Student: The target is the Rhodanese-like domain-containing protein from Ilyomonas limi: MRPAITKQEVQLLQQTNASVKMVDIRAIEEYEKQHIPRVMNIPAEHLNDNLIVFDREDIIVCICTHGKERSQQAAELLYHQGFKNTFYLLGGTAGWLNQETPLAKASTDISLLHLEAAMNNREN
The starting design is a nanobody, numbered sequentially from its first residue: QVQLVESGGGLVQAGGSLRLSCAASGRTFSLKAMGWFRQAQGKEREFVATIQLSDGATYYTNSVKGRFTISRDDATNTVYLQMNSLKPEDTAIYYCAAGDSDHYVYGFFAEYREYWGQGTQVTVSS

The predicted pose of the binder on its target:
Amino acid sequence: MRPAITKQEVQLLQQTNASVKMVDIRAIEEYEKQHIPRVMNIPAEHLNDNLIVFDREDIIVCICTHGKERSQQAAELLYHQGFKNTFYLLGGTAGWLNQETPLAKASTDISLLHLEAAMNNREN
Amino acid sequence: QVQLVESGGGLVQAGGSLRLSCAASGRTFSLKAMGWFRQAQGKEREFVATIQLSDGATYYTNSVKGRFTISRDDATNTVYLQMNSLKPEDTAIYYCAAGDSDHYVYGFFAEYREYWGQGTQVTVSS
């Protein structure tokens, strides 16, 4: 299962020469109503037909409205297509645009560090 | 375990250059990346540069790109940070860090690094 990435982690990477590609995988109607500025839209059902927009070294961040199963599945699809640095955005579009939801912050336990430990234990 | 030892810090005038070294010893065969972080007084430790040991790919924070160069010597397990055109805002304690994760994204975040040196002070006078 691909790990989540936080808004803060994405913003930090954007201050480096790492290649970060944020992709909103919602239908165009939802994207046009509200989306993170400058984020491209490739609806999930069209991801496999649009792989040419990604390079293998890209850090790809899949985004839906709330950062739930659909963005996780999009990240898994891209990972299985050879894009090893795929993640889904914790909290999705809603979380990125609304930073003041205190109870939602308690769900930060899923991080790169926690997933790394789980992956090491499961490789055998 | 892995031990990291930095050297090369010091006092230099603005516009000057310094070269930091980080020698790794111990179980170094497991290392996948080495890099540098820095911490100015009153600030959080921030990413400076990293090098992937498998293919030599290098990454930098934007404020040092074009001025700093990270490189390695595989024969001695040593990583260097060549710092040119130094500015007063580069003043910080510089820490060598290393990790054994295949995920290169971990190299950008201090909280995901397993091994750390003691730090070396770099002071750039105006």
The structures and binding effects discussed here all come from computation; none has been measured.

Student: The first edit is V105F, in CDR3. What does Val105 touch in the parent, and what happens when it becomes Phe?

Tutor: In the parent, Val105 packs against Leu13, Ile59 and Phe87 of the target, a greasy patch. The edit is predicted to weaken binding greatly, so the parent stays as it is. Phe105 keeps those three neighbors and adds Ile5, but the binder's Thr61 loses its side-chain hydrogen bond to the backbone of the target's Gln15. Perhaps the larger ring fits only at the expense of contacts elsewhere.

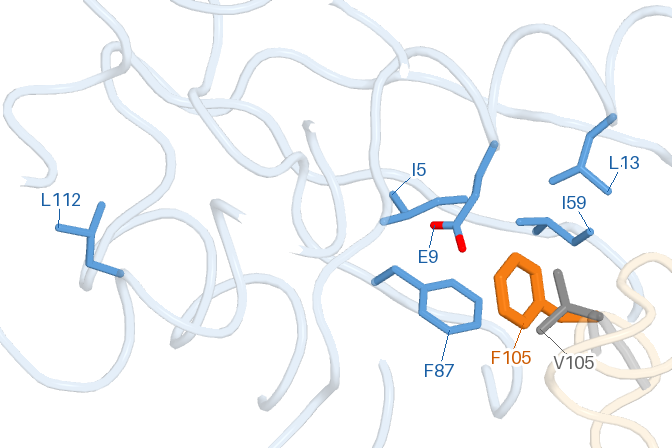
V105F in close-up, with the old side chain gray, the new one orange and target residues Ile5, Glu9, Leu13, Ile59, Phe87 and Leu112 blue. Only one of the repeated predictions is pictured each time, with dashes for its possible hydrogen bonds; a bond that most other predictions lack is treated as absent in the text.

Student: Next is D100L, also in CDR3. Asp100 has no steady contact with the target, so a charged residue gives way to a greasy one at a quiet position. How does the mutant fare?

Tutor: Binding is predicted to weaken greatly, and the parent is kept. Leu100 only grazes the target's Glu123, while the binder's Tyr112 picks up a hydrogen bond to His114. Nothing in those contacts accounts for so large a loss.

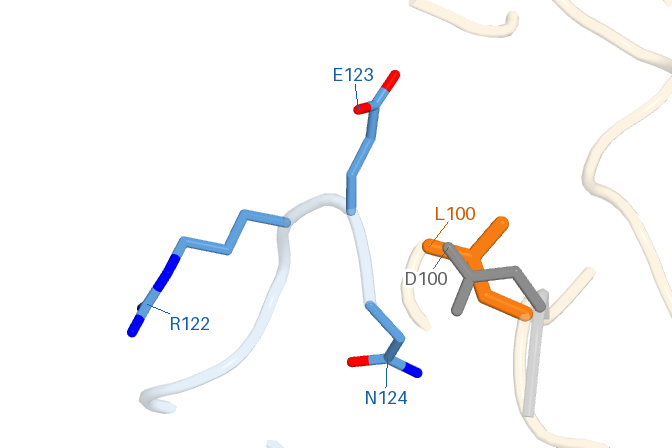
D100L, with the old binder laid onto the new pose, near target residues Arg122, Glu123 and Asn124.

Student: Now Y59F, in CDR2. Tyr59 lies against Asn17 and Ala18 of the target, and the edit removes only its hydroxyl. Does that matter?

Tutor: It does in the model: the edit is predicted to weaken binding greatly, and the parent stands. The mutant's placement on the target is too uncertain to read new contacts from. Since Phe keeps the aromatic ring, the hydroxyl seems to matter, although no hydrogen bond from it to the target is seen in the parent.

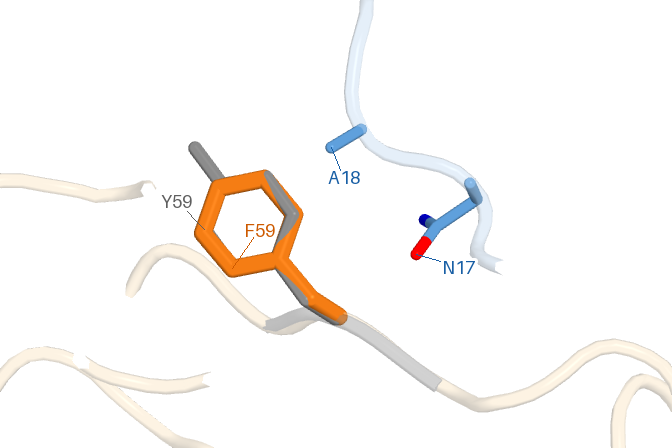
Y59F, with the mutant laid onto the parent's pose, beside target residues Asn17 and Ala18.

Student: Y112W swaps one aromatic residue for a bigger one in CDR3. What is Tyr112 doing beforehand?

Tutor: It hydrogen-bonds to Glu9 of the target and packs on Leu113. With Trp there, binding is predicted to weaken greatly, so the parent is unchanged. No dependable pose emerges for the mutant. A likely reason is that Trp is bulkier and lacks the tyrosine hydroxyl.

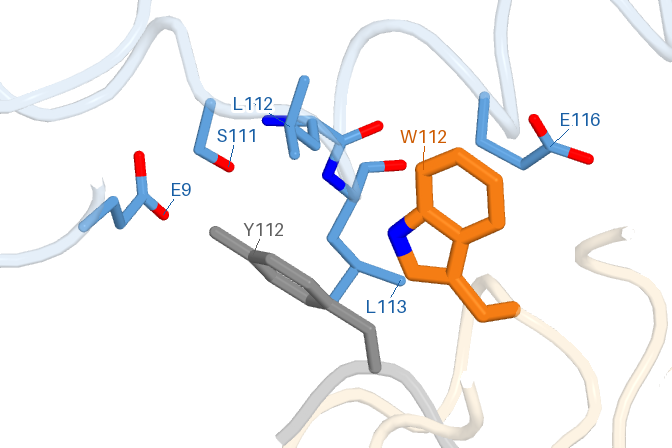
Y112W, with the mutant laid onto the parent's pose, among target residues Glu9, Ser111, Leu112, Leu113 and Glu116.

Student: Back to position 59 with Y59S. This time a hydroxyl remains, but the ring that rests on Asn17 and Ala18 goes. Is that any better?

Tutor: No, this too is predicted to weaken binding greatly, and the parent carries on. Again the model cannot settle where the mutant sits. Ser is probably too small to cover the surface that Tyr covers. Taken with Y59F, the result suggests that neither the ring nor the hydroxyl is enough alone.

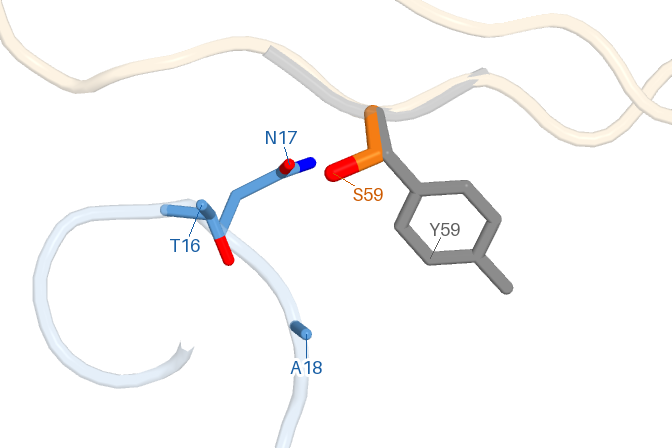
Y59S, with the mutant laid onto the parent's pose, by target residues Thr16, Asn17 and Ala18.

Student: The next mutant carries four edits: Q52R + D100L + D102S + H103N. Position 52 is in CDR2 and the others are in CDR3. In the parent, Gln52, Asp100 and Asp102 have no steady contact, and His103 brushes Lys84 and Asn85. What comes of it?

Tutor: The combination is predicted to strengthen binding, and it becomes the new parent. Arg52 now forms a salt bridge with the target's Glu57, and the side chain of Asn103 hydrogen-bonds to the backbone of Lys84. Leu100 lightly meets Asn121, Ser102 touches nothing steadily, and the binder's Val105 also packs on Asn85. The opposite charges of Arg52 and Glu57 are a plausible help, but the four edits arrive together, so none can be credited by itself. D100L was predicted to be harmful alone in the starting design, so its effect may depend on its companions.

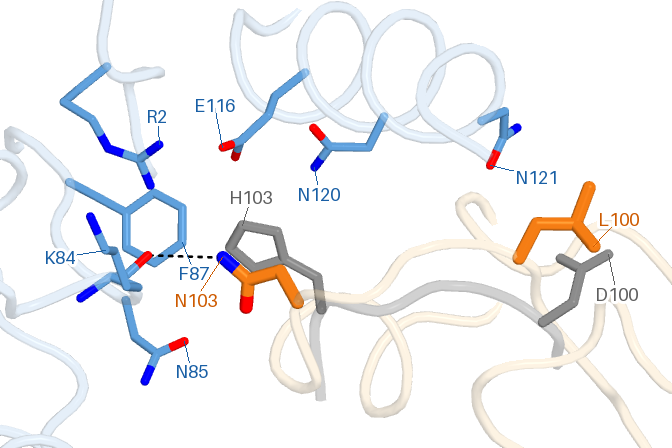
H103N and D100L from the four-edit mutant, with target residues Arg2, Lys84, Asn85, Phe87, Glu116, Asn120 and Asn121.

Student: On this new parent comes F108Y, in CDR3. Phe108 packs on Leu13, Thr16 and Ala18 of the target. What does adding a hydroxyl do?

Tutor: It is predicted to weaken binding greatly, so the four-edit parent remains. The mutant has no trustworthy pose. The added polar group may sit poorly in a pocket that includes Leu13 and Ala18.

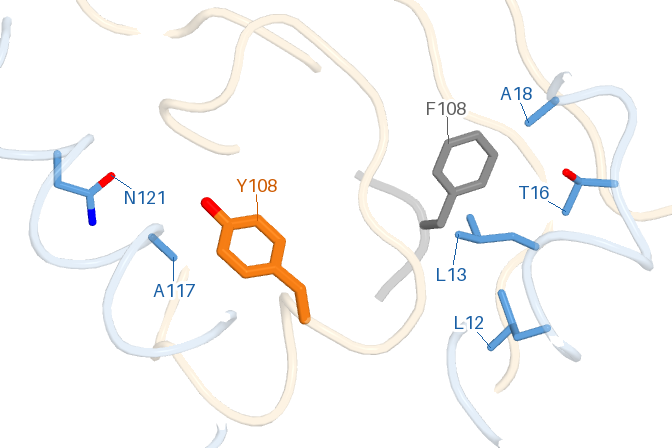
F108Y, with the mutant laid onto the parent's pose, near target residues Leu12, Leu13, Thr16, Ala18, Ala117 and Asn121.

Student: Y112H returns to position 112. In the current parent, Tyr112 hydrogen-bonds to Glu9 and packs on both Leu113 and His114. Can His stand in for it?

Tutor: Not according to the model, in which the edit is predicted to weaken binding greatly. The parent is retained, and the mutant's contacts cannot be read with any confidence. His can form hydrogen bonds, but its ring is smaller than that of Tyr and may cover less of the helix.

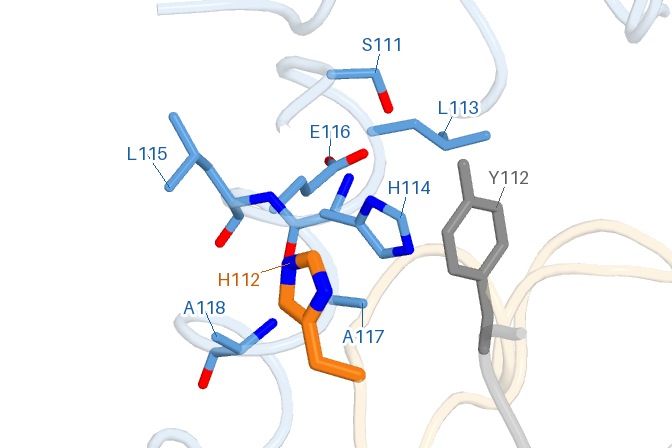
Y112H, with the mutant laid onto the parent's pose, around target residues Ser111, Leu113, His114, Leu115, Glu116, Ala117 and Ala118.

Student: And Y112E, which puts an acid where Tyr112 meets Glu9, Leu113 and His114?

Tutor: That edit is also predicted to weaken binding greatly, leaving the parent in place. The model finds no clear position for the mutant. Here the likely problem is charge, because a second acid near Glu9 should be repelled, and the ring is gone as well.

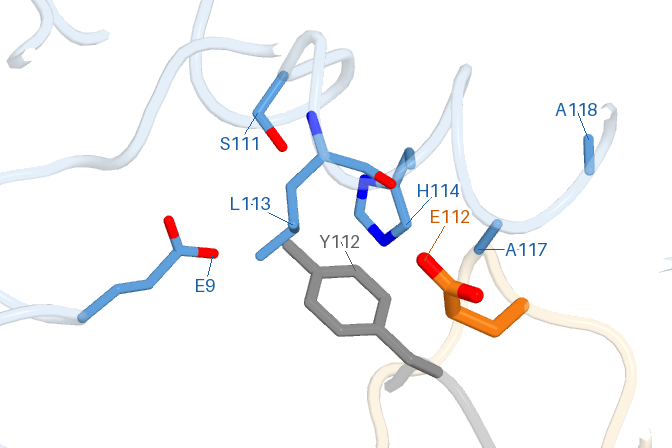
Y112E, with the mutant laid onto the parent's pose, around target residues Glu9, Ser111, Leu113, His114, Ala117 and Ala118.

Student: K32N moves to CDR1. Lys32 makes no steady contact with the target. Is the position free to change?

Tutor: Apparently not to Asn, since the edit is predicted to weaken binding greatly, and the parent holds. The mutant's pose is unclear, and with no contact at Lys32 to lose, the interface offers no explanation.

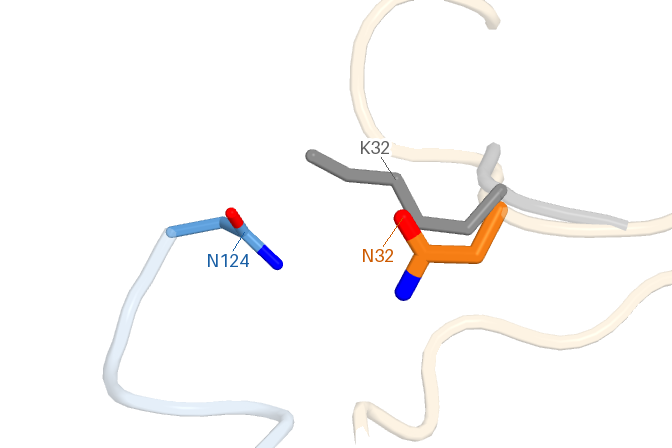
K32N, with the mutant laid onto the parent's pose, and target residue Asn124.

Student: Then four CDR3 edits at once: L100F + S102Y + Y106Q + Y112P. In the parent, Leu100 lightly meets Asn121 and Ser102 touches nothing steadily. Tyr106 packs on Leu113, Glu116 and Ala117 and hydrogen-bonds to Glu116, while Tyr112 has its contacts with Glu9, Leu113 and His114. What is the result?

Tutor: Together they are predicted to weaken binding greatly, and the parent is not replaced. No reliable contacts can be assigned to any of the four new residues. Losing two aromatic rings, at 106 and 112, may contribute, but the set cannot show how much each edit matters.

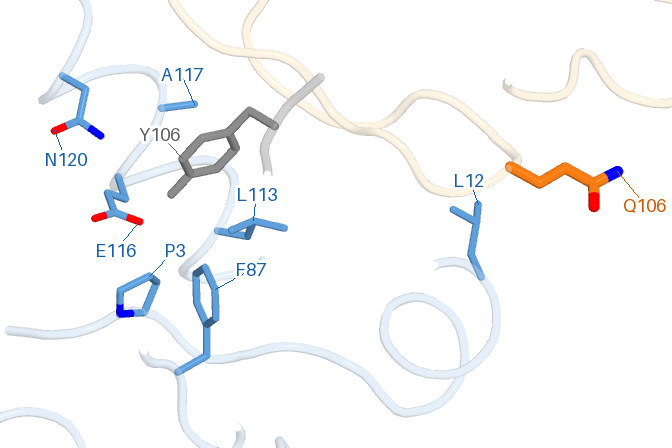
Y106Q from the four-edit mutant, laid onto the parent's pose, with target residues Pro3, Leu12, Phe87, Leu113, Glu116, Ala117 and Asn120.

Student: E111K looks interesting on charge. Glu111, in CDR3, sits close to the target's Glu9, like charge beside like. What does Lys do there?

Tutor: The edit is predicted to weaken binding greatly, so Glu111 stays in the parent. Simple charge pairing would have suggested the opposite. The mutant has no well-defined pose, and the contacts do not explain the result.

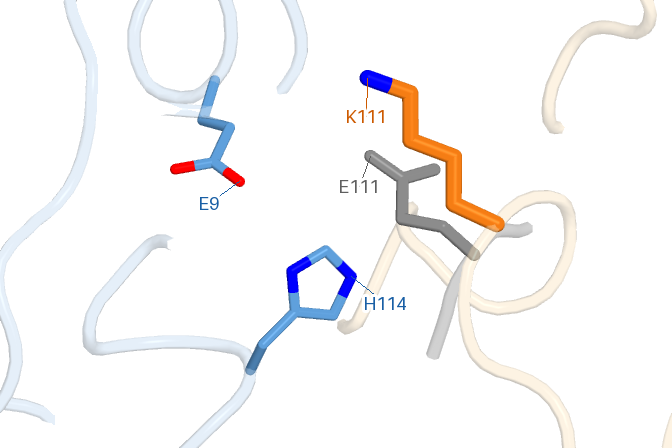
E111K, with the mutant laid onto the parent's pose, near target residues Glu9 and His114.

Student: S101I puts a branched, greasy side chain in CDR3, where Ser101 lightly meets Asn120 and Asn121 of the target. How is it tolerated?

Tutor: Poorly: binding is predicted to weaken greatly, and the parent persists. Where the mutant would sit is left unresolved. Bulky, nonpolar Ile may be a bad match for two polar Asn residues.

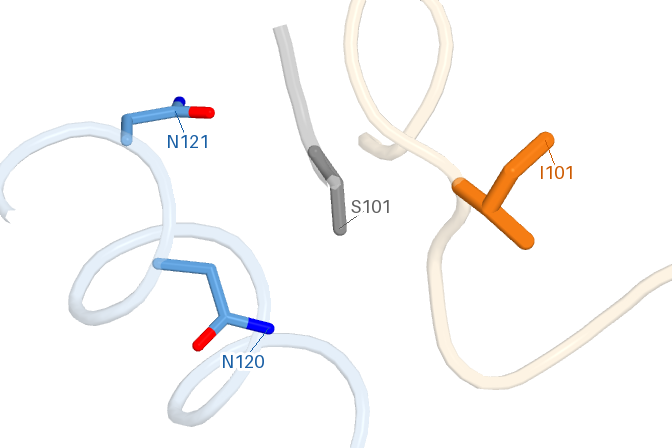
S101I, with the mutant laid onto the parent's pose, beside target residues Asn120 and Asn121.

Student: G107S adds a small polar side chain in CDR3. Gly107 has no steady contact with the target. Does anything change?

Tutor: Yes, the edit is predicted to strengthen binding, and the mutant becomes the parent. Ser107 has no steady contact either, so the gain cannot be traced to the interface. Ser generally makes a chain less flexible than Gly does, which might help the loop, but that is only a guess.

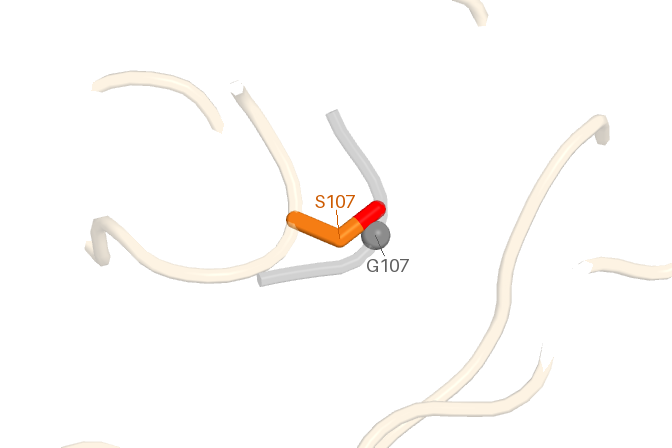
G107S in close-up, with no target residue near enough to be drawn.

Student: With Ser107 in the parent, R113M replaces a positive charge with a flexible, nonpolar side chain. Arg113, in CDR3, has no steady contact. What follows?

Tutor: Binding is predicted to strengthen again, so Met113 is carried forward in a new parent. Like Arg113, it has no steady contact with the target, and the contacts leave the improvement unexplained.

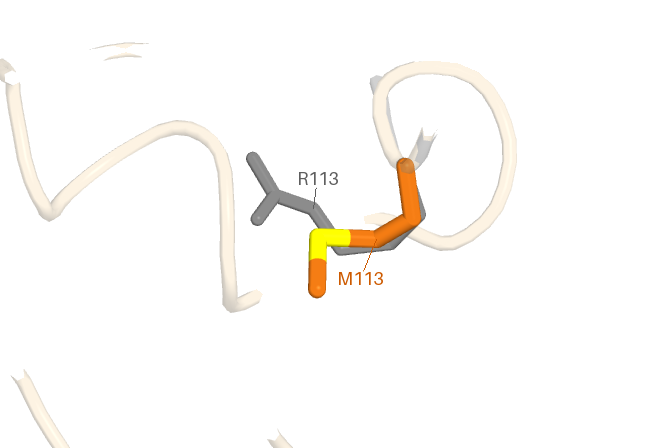
R113M in close-up, with no target residue near enough to be drawn.

Student: Y104E is in CDR3 too. The side chain of Tyr104 hydrogen-bonds to the backbone of Glu57, and the residue packs on Ile59 and Asn85. What does an acid do in its place?

Tutor: It is predicted to weaken binding greatly, and the parent keeps Tyr104. Glu104 hydrogen-bonds to Asn85 and packs on it, but it no longer packs on Ile59, and the binder's Asn103 loses its bond to the backbone of Lys84. The likeliest fault is the new negative charge lying close to Glu57.

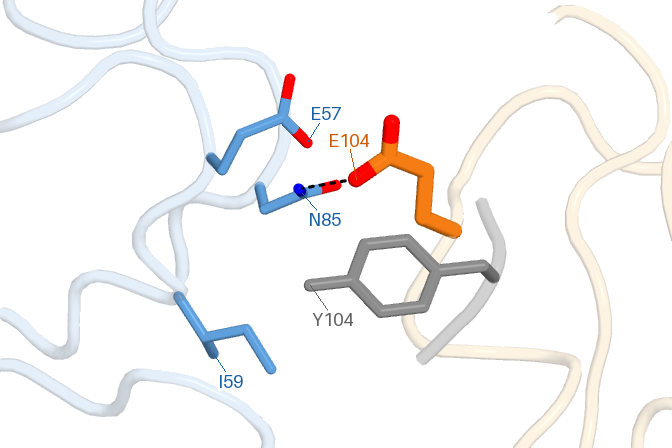
Y104E in close-up, with target residues Glu57, Ile59 and Asn85.

Student: Which design is the overall best, then?

Tutor: It is the parent that Y104E was tried on, carrying Q52R + D100L + D102S + H103N + G107S + R113M. It is predicted to bind far more strongly than the starting design. Its sequence is: QVQLVESGGGLVQAGGSLRLSCAASGRTFSLKAMGWFRQAQGKEREFVATIRLSDGATYYTNSVKGRFTISRDDATNTVYLQMNSLKPEDTAIYYCAAGLSSNYVYSFFAEYMEYWGQGTQVTVSS

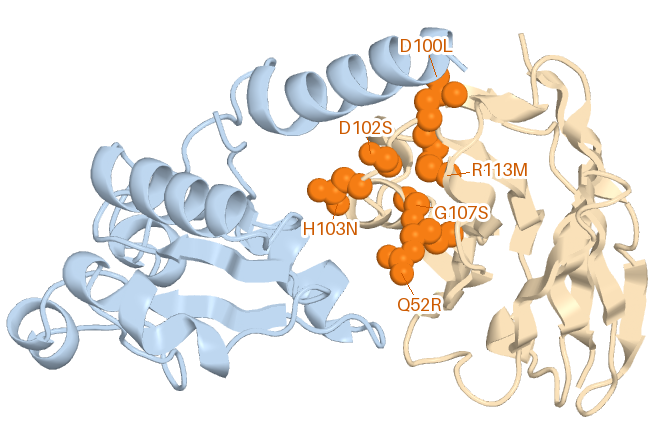
The whole final complex, with the target pale blue, the binder pale orange and the side chains that differ from the start shown as orange spheres.

Student: What does this target want from a binder?

Tutor: The predictions favor an aromatic and greasy core from CDR3, framed by hydrogen bonds. Val105 suits the patch of Leu13, Ile59 and Phe87, where a larger Phe is disfavored. Phe108 should stay free of a hydroxyl against Leu13, Thr16 and Ala18. Phe109, on Glu9, Leu12 and Leu13, and Phe47, on Thr16, add nonpolar cover, though neither is tested by an edit.

Tyr is favored at 59, 104 and 112. At 59, neither Phe nor Ser replaces it. At 112, Trp, His and Glu all fail in the model, so a ring of the right size with a hydroxyl looks best facing Glu9. At 104, an acid beside Glu57 is to be avoided. Tyr60 and Asn62 hold the target's Asn17 and Gln15 through hydrogen bonds, and are likewise untested.

Arg52, paired with Glu57, and Asn103, bonded to the backbone of Lys84, look useful, but they came in together with Leu100 and Ser102, so their separate worth is unknown. Leu100 in particular is favored only in that company. Ser107 and Met113 each help on their own in the predictions, for reasons the contacts do not show.

Finally, few contacts does not mean free to change. The predictions favor keeping Lys32 over Asn, Ser101 over Ile, and Glu111 over Lys, even with Glu9 close by.